Engineer: The target is the bacterial endoribonuclease YbeY: MREIDVQFATNDECPSETQIQHWALTALVQQKKNGALVIRVVDETEMTSLNYQFRKKNKPTNVLSFACQLPPSLKGDILGDIVICASVVAQEAKEQQKPIAAHWAHMVVHGVLHLLGHDHEKDDEATVMESEEVMILRELGFSDPYRVEHCDE

The starting minibinder is: HSQEEVEETAQELAEYVIKWLKDKGVKSKDIMKYSFIHIEILKEYAEDYGFSKEQIEEIEELMRKIIKELA

Predicted complex (target, then binder):
């Protein structure tokens, strides 16, 4: 079972609930994983508070993931929470000259892979996670987000 | 589901939230501020387990009370 709950906690422009659910569901299906997750779309104030509390960085970021693993005494198939800052995603898309839908889809997929236990901090693990992200995004119709537009690595 | 199951579930979920936050370095005084993390997904767990909408609301209320008392 796959349940994707989207919460909009900002008035900033962002994709529809249906689009966000579609991107997250495609990632789960491609990974052959089940479970429930919540995607919360927030403003910079809320994201800065979270990023400071959990990452010790007093600035907003694009995505945070909070994995949830039930105690063994409870039975359920849940993954956790993904928090996305709409204004940061929009700013990054503009700076990187990417379609905003492509960057949003990448952020959603990235967050889901983190909840599934992928790690982007070590070089070999980052390469695996990035290749999985590229495959999922291509299935969604988006180009490789890690390709440098000016023919660099 | 019985009222006893509602109370047992709220207790177990609240203890999970508290432990998770403490493991992440959240100080006791800040547990209530950040307890919203996981509450929504844990309400989804309660729905999948078959609690009614009214029971899910009670579970959330009890979780917040328990977290306030235990933090």
């Amino acid at each position: 079972m796959r349940e994707i709950d989207v919460q909009f906690a900002t008035n900033d422009e962002c994709p529809s609930e249906t689009q966000i659910q579609h991107w997250a569901l495609t990632a789960l299906v491609q990974q052959k994983k089940n479970g429930a997750l919540v995607i919360r779309v927030v403003d910079e104030t809320e994201m800065t508070s979270l990023n400071y509390q959990f990452r010790k960085k007093n600035k907003p970021t694009n995505v945070l993931s909070f994995a949830c693993q039930l105690p063994p005494s409870l039975k359920g198939d849940i993954l956790g929470d993904i928090v996305i800052c709409a204004s940061v995603v929009a700013q990054e898309a503009k700076e990187q000259q990417k379609p905003i839908a492509a960057h949003w889809a990448h952020m959603v997929v990235h967050g889901v892979l983190h909840l599934l236990g992928h790690d982007h901090e070590k070089d070999d693990e980052a390469t695996v996670m990035e290749s999985e992200e590229v495959m999922i995004l291509r299935e969604l119709g988006f180009s490789d987000p890690y390709r440098v537009e000016h023919c660099d690595e | 589901h019985s009222q006893e199951e509602v109370e047992e579930t709220a207790q177990e979920l609240a203890e999970y939230v508290i432990k998770w936050l403490k493991d992440k370095g959240v100080k006791s005084k800040d547990i209530m501020k950040y307890s919203f993390i996981h509450i929504e997904i844990l309400k989804e767990y309660a729905e999948d387990y078959g609690f009614s909408k009214e029971q899910i609301e009670e579970i959330e209320e009890l979780m917040r009370k328990i977290i306030k008392e235990l933090a």

Analyst: Every structure and binding outcome here is predicted, not measured.

Engineer: Is the variant with binder tyrosine 34 to glycine, glutamate 40 to lysine and glutamate 44 to tyrosine stronger than the start?

Analyst: No, it is predicted to be weaker, with no reliable placement. Binder Tyr34 hydrogen-bonds to target Ser49 and lies against Leu50, Gln53 and Phe54, contacts glycine cannot supply. That loss may outweigh any relief from removing the binder's acids near target Asp5 and Glu3, but the three effects can't be separated.

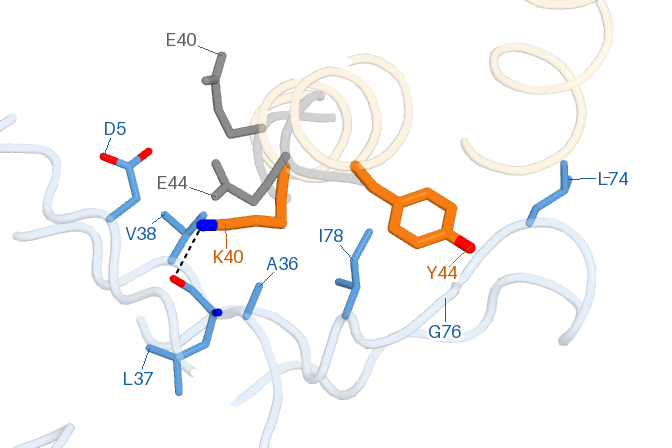
Binder glutamate 40 to lysine and glutamate 44 to tyrosine near target Asp5, Ala36 and Val38, with old side chains gray, new ones orange and target residues blue. Each close-up shows one of several predicted models, with close polar atoms joined by dashes; the text goes by what most predictions agree on, which may be fewer bonds.

Engineer: Claim: isoleucine 41 to methionine makes a better binder. Agree or disagree?

Analyst: Disagree; predicted binding is worse. Binder Ile41, in helix 3, rests on target Ala36, Leu37, Val38 and Ile78. Methionine is also hydrophobic but may be too long for this patch; its own contacts are uncertain.

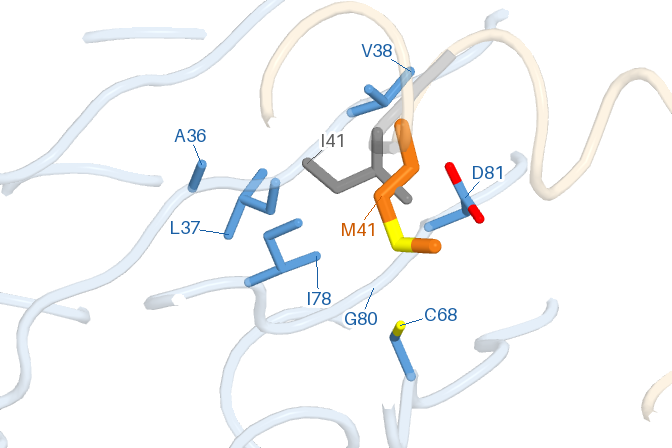
Binder isoleucine 41 to methionine beside target Ala36, Leu37, Val38 and Ile78.

Engineer: After tryptophan 20 to isoleucine, lysine 33 to asparagine and histidine 38 to arginine, how well does the binder bind?

Analyst: Far less well, by prediction, and without a settled position. In the parent sequence, Trp20 covers target Phe54 and Phe66 and hydrogen-bonds to the Ala67 backbone. Binder His38 bonds to target Asp81, while binder Lys33 only grazes target Ser49. Losing the two rings plausibly matters most, though neither substitution is isolated here.

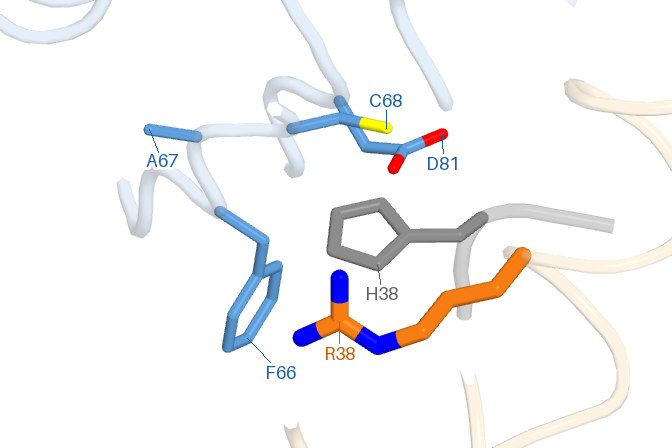
Binder histidine 38 to arginine, overlaid on the parent's pose, near target Phe66, Cys68 and Asp81.

Engineer: Would aspartate 48 to glutamate make the binder better?

Analyst: Probably not; predicted binding looks unchanged. Binder Asp48, in helix 3, has no lasting contact. The longer glutamate brushes target Met1, Glu3, Ala36 and Asp77, apparently too lightly to matter.

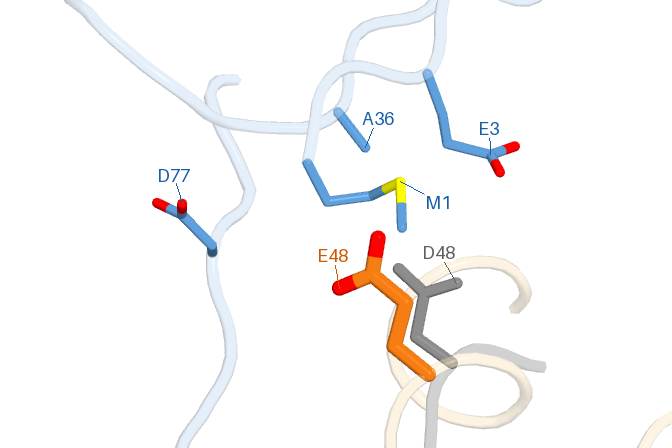
Binder aspartate 48 to glutamate near target Met1, Glu3, Ala36 and Asp77.

Engineer: If we change binder tyrosine 16 to asparagine, do we lose affinity?

Analyst: Yes, predicted affinity falls sharply. From helix 1, the tyrosine lies along the target loop at Cys68, Gln69 and Pro71, hydrogen-bonding to the Gln69 backbone. Asparagine probably lacks the reach and surface to do that, and no dependable complex emerges.

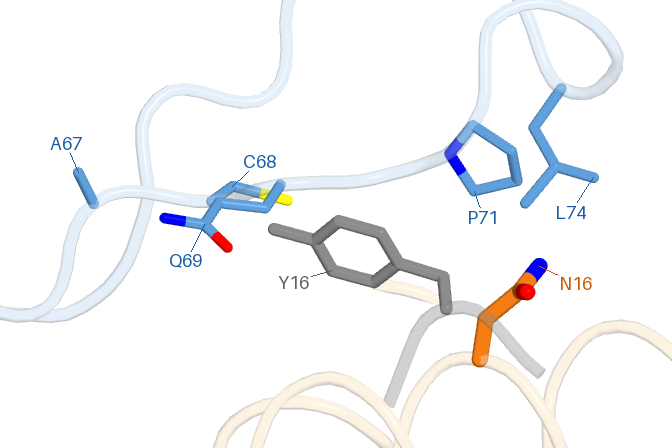
Binder tyrosine 16 to asparagine beside target Cys68, Gln69 and Pro71.

Engineer: Up, down or flat: binding after binder isoleucine 41 to valine?

Analyst: Up, by a large predicted margin. Valine keeps target Ala36, Leu37, Val38 and Ile78 and adds Gly80. Still branched but one carbon smaller, it may let helix 3 sit closer. This variant becomes the parent sequence.

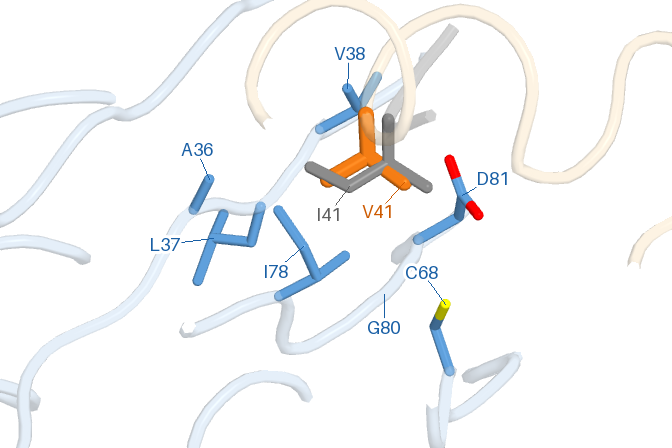
Binder isoleucine 41 to valine among target Ala36, Leu37, Val38, Ile78 and Gly80.

Engineer: Is the histidine 38 to glutamine variant a stronger binder than this parent sequence?

Analyst: No, it is modelled as far weaker, with no clear docking. The binder's loop residue His38 nestles against target Phe66 and Cys68, bonds to the Ala67 backbone, and holds Asp81 through both side chain and backbone. Glutamine can hydrogen-bond too, but presumably cannot reproduce the ring's geometry.

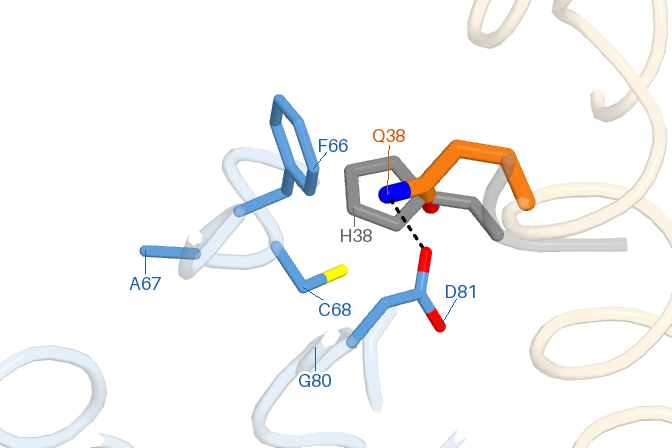
Binder histidine 38 to glutamine near target Phe66, Ala67, Cys68 and Asp81.

Engineer: Claim: glutamate 40 to histidine improves the binder. Agree or disagree?

Analyst: Disagree; the prediction is about equal. Binder Glu40, in helix 3, touches target Gln7 and Val38 but sits near the like-charged Asp5. Histidine hydrogen-bonds to Asp5 and keeps Val38 while losing Gln7, so the effects may cancel. Glutamate stays.

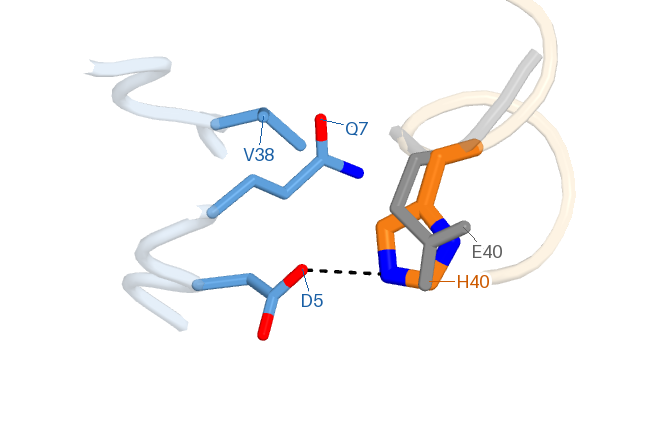
Binder glutamate 40 to histidine beside target Asp5, Gln7 and Val38.

Engineer: After valine 26 to leucine, how well does the binder bind?

Analyst: Less well than before, the prediction suggests. Either residue in this binder loop meets target Gln53 and Phe54, but a hydrogen bond from binder Lys33 to target Ser49 disappears. The extra bulk may nudge neighboring helix 2.

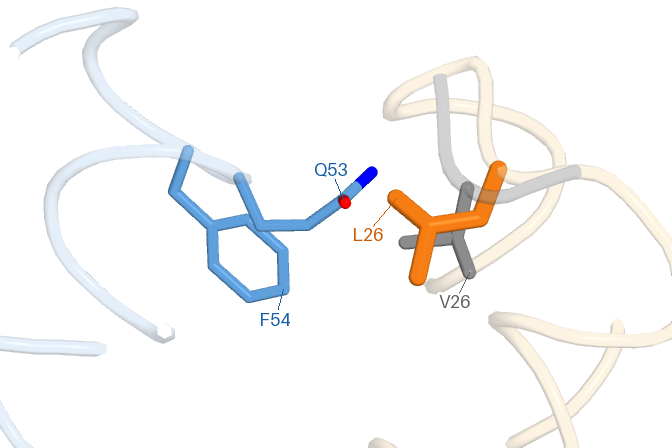
Binder valine 26 to leucine against target Gln53 and Phe54.

Engineer: Would tyrosine 34 to threonine make the binder better?

Analyst: Probably not; computed binding looks far worse, and the placement becomes doubtful. Threonine retains a hydroxyl, but seems too short to reach from helix 2 to target Ser49 while covering Leu50, Gln53 and Phe54, as the tyrosine does.

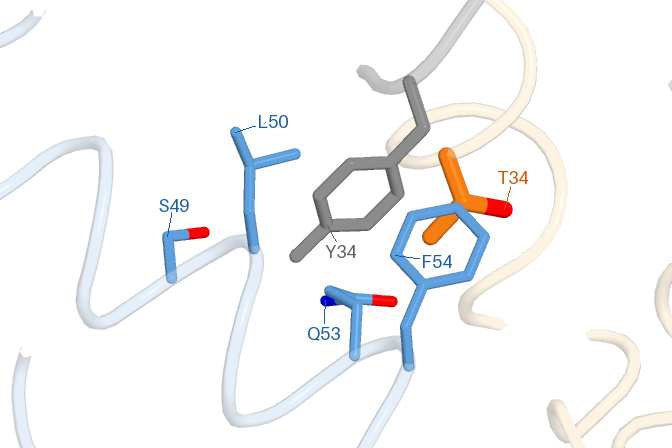
Binder tyrosine 34 to threonine near target Ser49, Leu50, Gln53 and Phe54.

Engineer: If we change binder histidine 38 to asparagine, do we lose affinity?

Analyst: Yes, expected affinity drops steeply, and the new contacts are unresolved. Neither amide replaces histidine, which suggests this site needs the ring against target Phe66 and Cys68 as well as the bonds to Asp81.

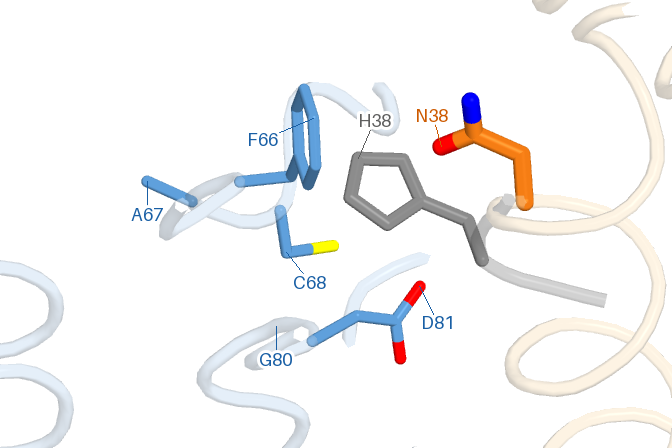
Binder histidine 38 to asparagine beside target Phe66, Cys68 and Asp81.

Engineer: Up, down or flat: binding after binder leucine 21 to isoleucine?

Analyst: Far down in the prediction, with no trustworthy arrangement. Binder Leu21 only skims target Phe54, so contacts don't explain it. Branching nearer the backbone might disturb helix 1 or the binder's own packing.

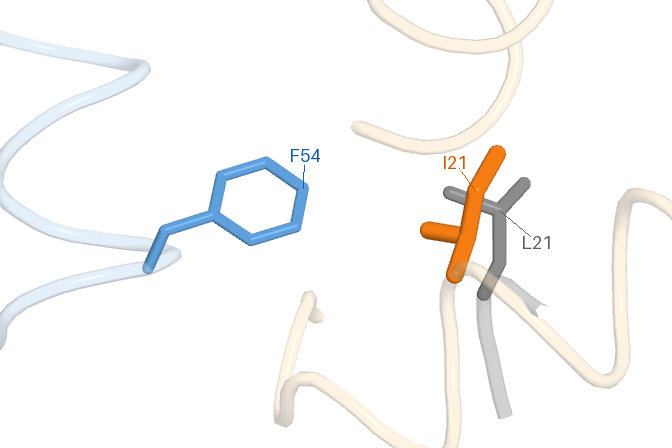
Binder leucine 21 to isoleucine near target Phe54.

Engineer: Is the tyrosine 16 to arginine variant a stronger binder than the parent sequence?

Analyst: No, it is predicted to be far weaker and can't be placed reliably. Arginine has the length asparagine lacks, so reach alone seems insufficient. Target Cys68, Gln69 and Pro71 probably suit a flat, uncharged ring.

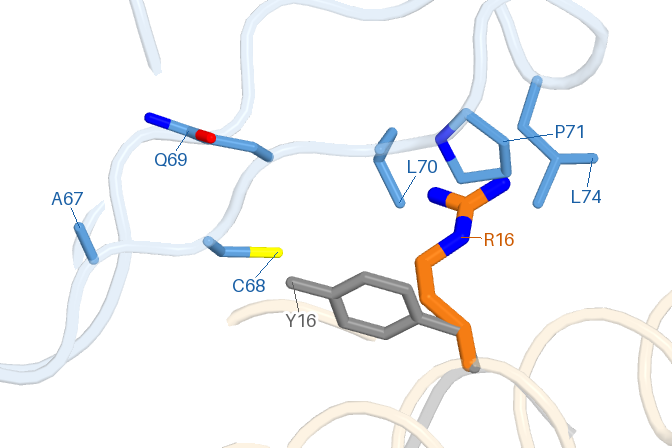
Binder tyrosine 16 to arginine, overlaid on the parent's pose, near target Cys68, Gln69 and Pro71.

Engineer: Claim: aspartate 48 to tryptophan gives a better binder. Agree or disagree?

Analyst: Disagree; modelled binding is about equal. Tryptophan leans on target Met1, which the aspartate hardly reaches, but covering a possibly mobile chain end seems to add little. The parent sequence stands.

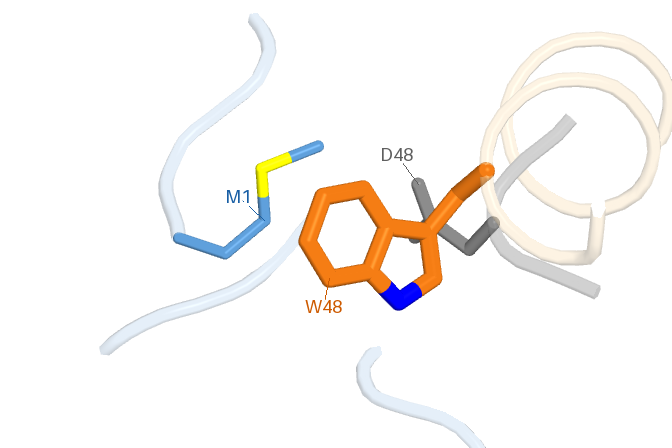
Binder aspartate 48 to tryptophan beside target Met1.

Engineer: After tyrosine 16 to arginine, glutamate 40 to arginine and valine 41 to threonine, how well does the binder bind?

Analyst: It is expected to bind far less well, with no convincing fit. Binder Arg40 could in principle attract target Asp5, while binder Thr41 brings a hydroxyl to a hydrophobic patch. But the substitution at 16 is very damaging alone, so those two can't be judged.

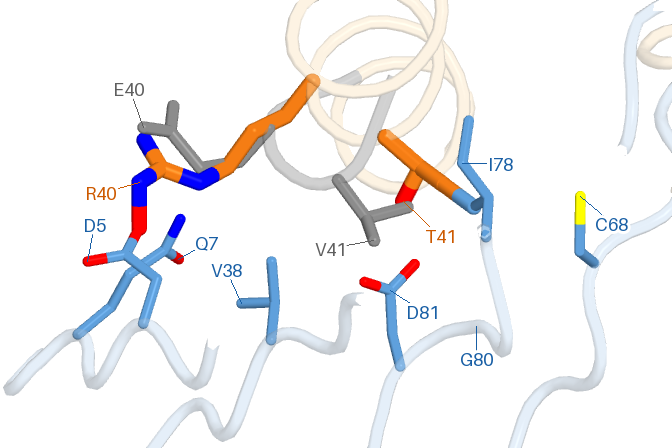
Binder valine 41 to threonine and glutamate 40 to arginine near target Asp5, Gln7, Val38 and Ile78.

Engineer: Would aspartate 48 to glutamine make the binder better?

Analyst: Probably, yes; predicted binding improves. Glutamine turns a faint touch on target Met1 into packing and hydrogen-bonds to the Asp77 backbone. Neither glutamate nor tryptophan makes that bond, so a neutral amide of this length may be what counts. It joins Val41 in the parent sequence.

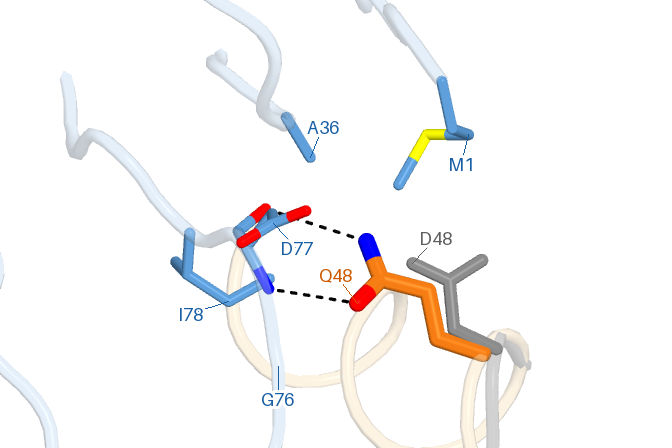
Binder aspartate 48 to glutamine near target Met1 and Asp77.

Engineer: If we change binder isoleucine 18 to alanine, glutamate 40 to aspartate and glutamate 44 to phenylalanine, do we lose affinity?

Analyst: No, we are predicted to gain it, and all three carry forward. Binder Asp40 hydrogen-bonds to target Gln7, leaves Val38 and no longer crowds Asp5. Binder Phe44 removes an acid near target Glu3 and spreads over Glu3, Asp5 and Ala36. Binder position 18 has no steady contact either way.

Elsewhere, binder Leu42 gains target Ile78, though binder Glu47 approaches the like-charged target Glu3. Binder Trp20 loses its bond to target Ala67, and binder Gln48 its packing against target Met1. No single substitution can take the credit.

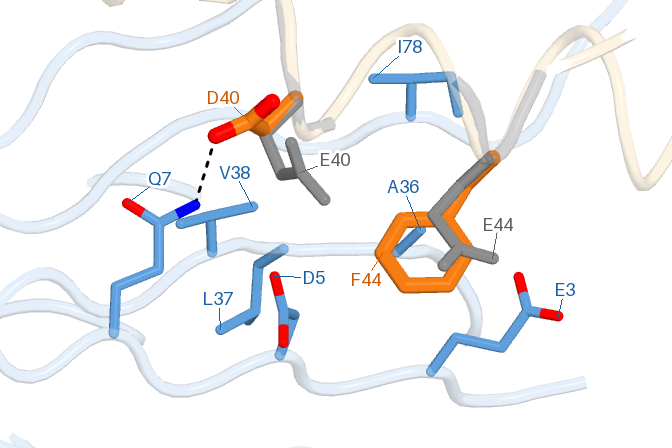
Binder glutamate 44 to phenylalanine and glutamate 40 to aspartate near target Glu3, Asp5, Gln7 and Ala36.

Engineer: Which variant is best overall?

Analyst: That one, carrying Ala18, Asp40, Val41, Phe44 and Gln48, is predicted to bind far better than the start: HSQEEVEETAQELAEYVAKWLKDKGVKSKDIMKYSFIHIDVLKFYAEQYGFSKEQIEEIEELMRKIIKELA

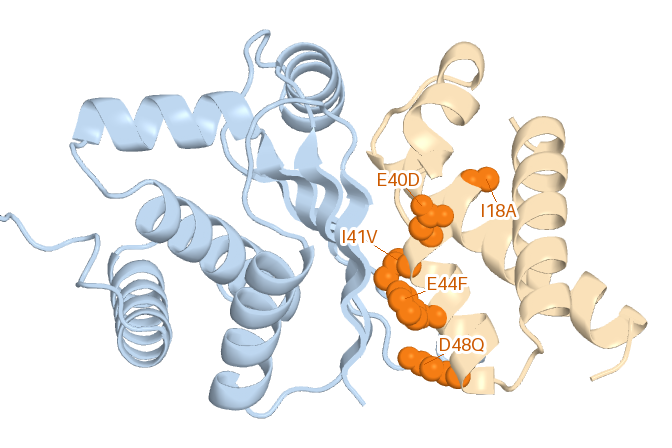
The final complex, with the target pale blue, the binder pale orange and side chains that differ from the start as orange spheres.

Engineer: What does this target want from a binder?

Analyst: The predictions favor rings at the binder's anchors: Tyr16 on the target's Cys68 to Pro71 loop, Tyr34 on its Ser49 to Phe54 helix, and His38 by its Phe66 and Asp81. Binder Trp20, over target Phe54 and Phe66, probably belongs with them, though it is never changed alone.

In binder helix 3, they favor a small branched hydrophobic residue at 41 and a neutral amide at 48 that reaches the target's backbone. Aspartate at 40 and phenylalanine at 44 are supported only together with alanine at 18.

They argue against replacing the anchor rings with small polar residues, amides or arginine, and against extra bulk at binder positions 26 and 41. Even leucine 21 to isoleucine, with so little target contact, is best avoided.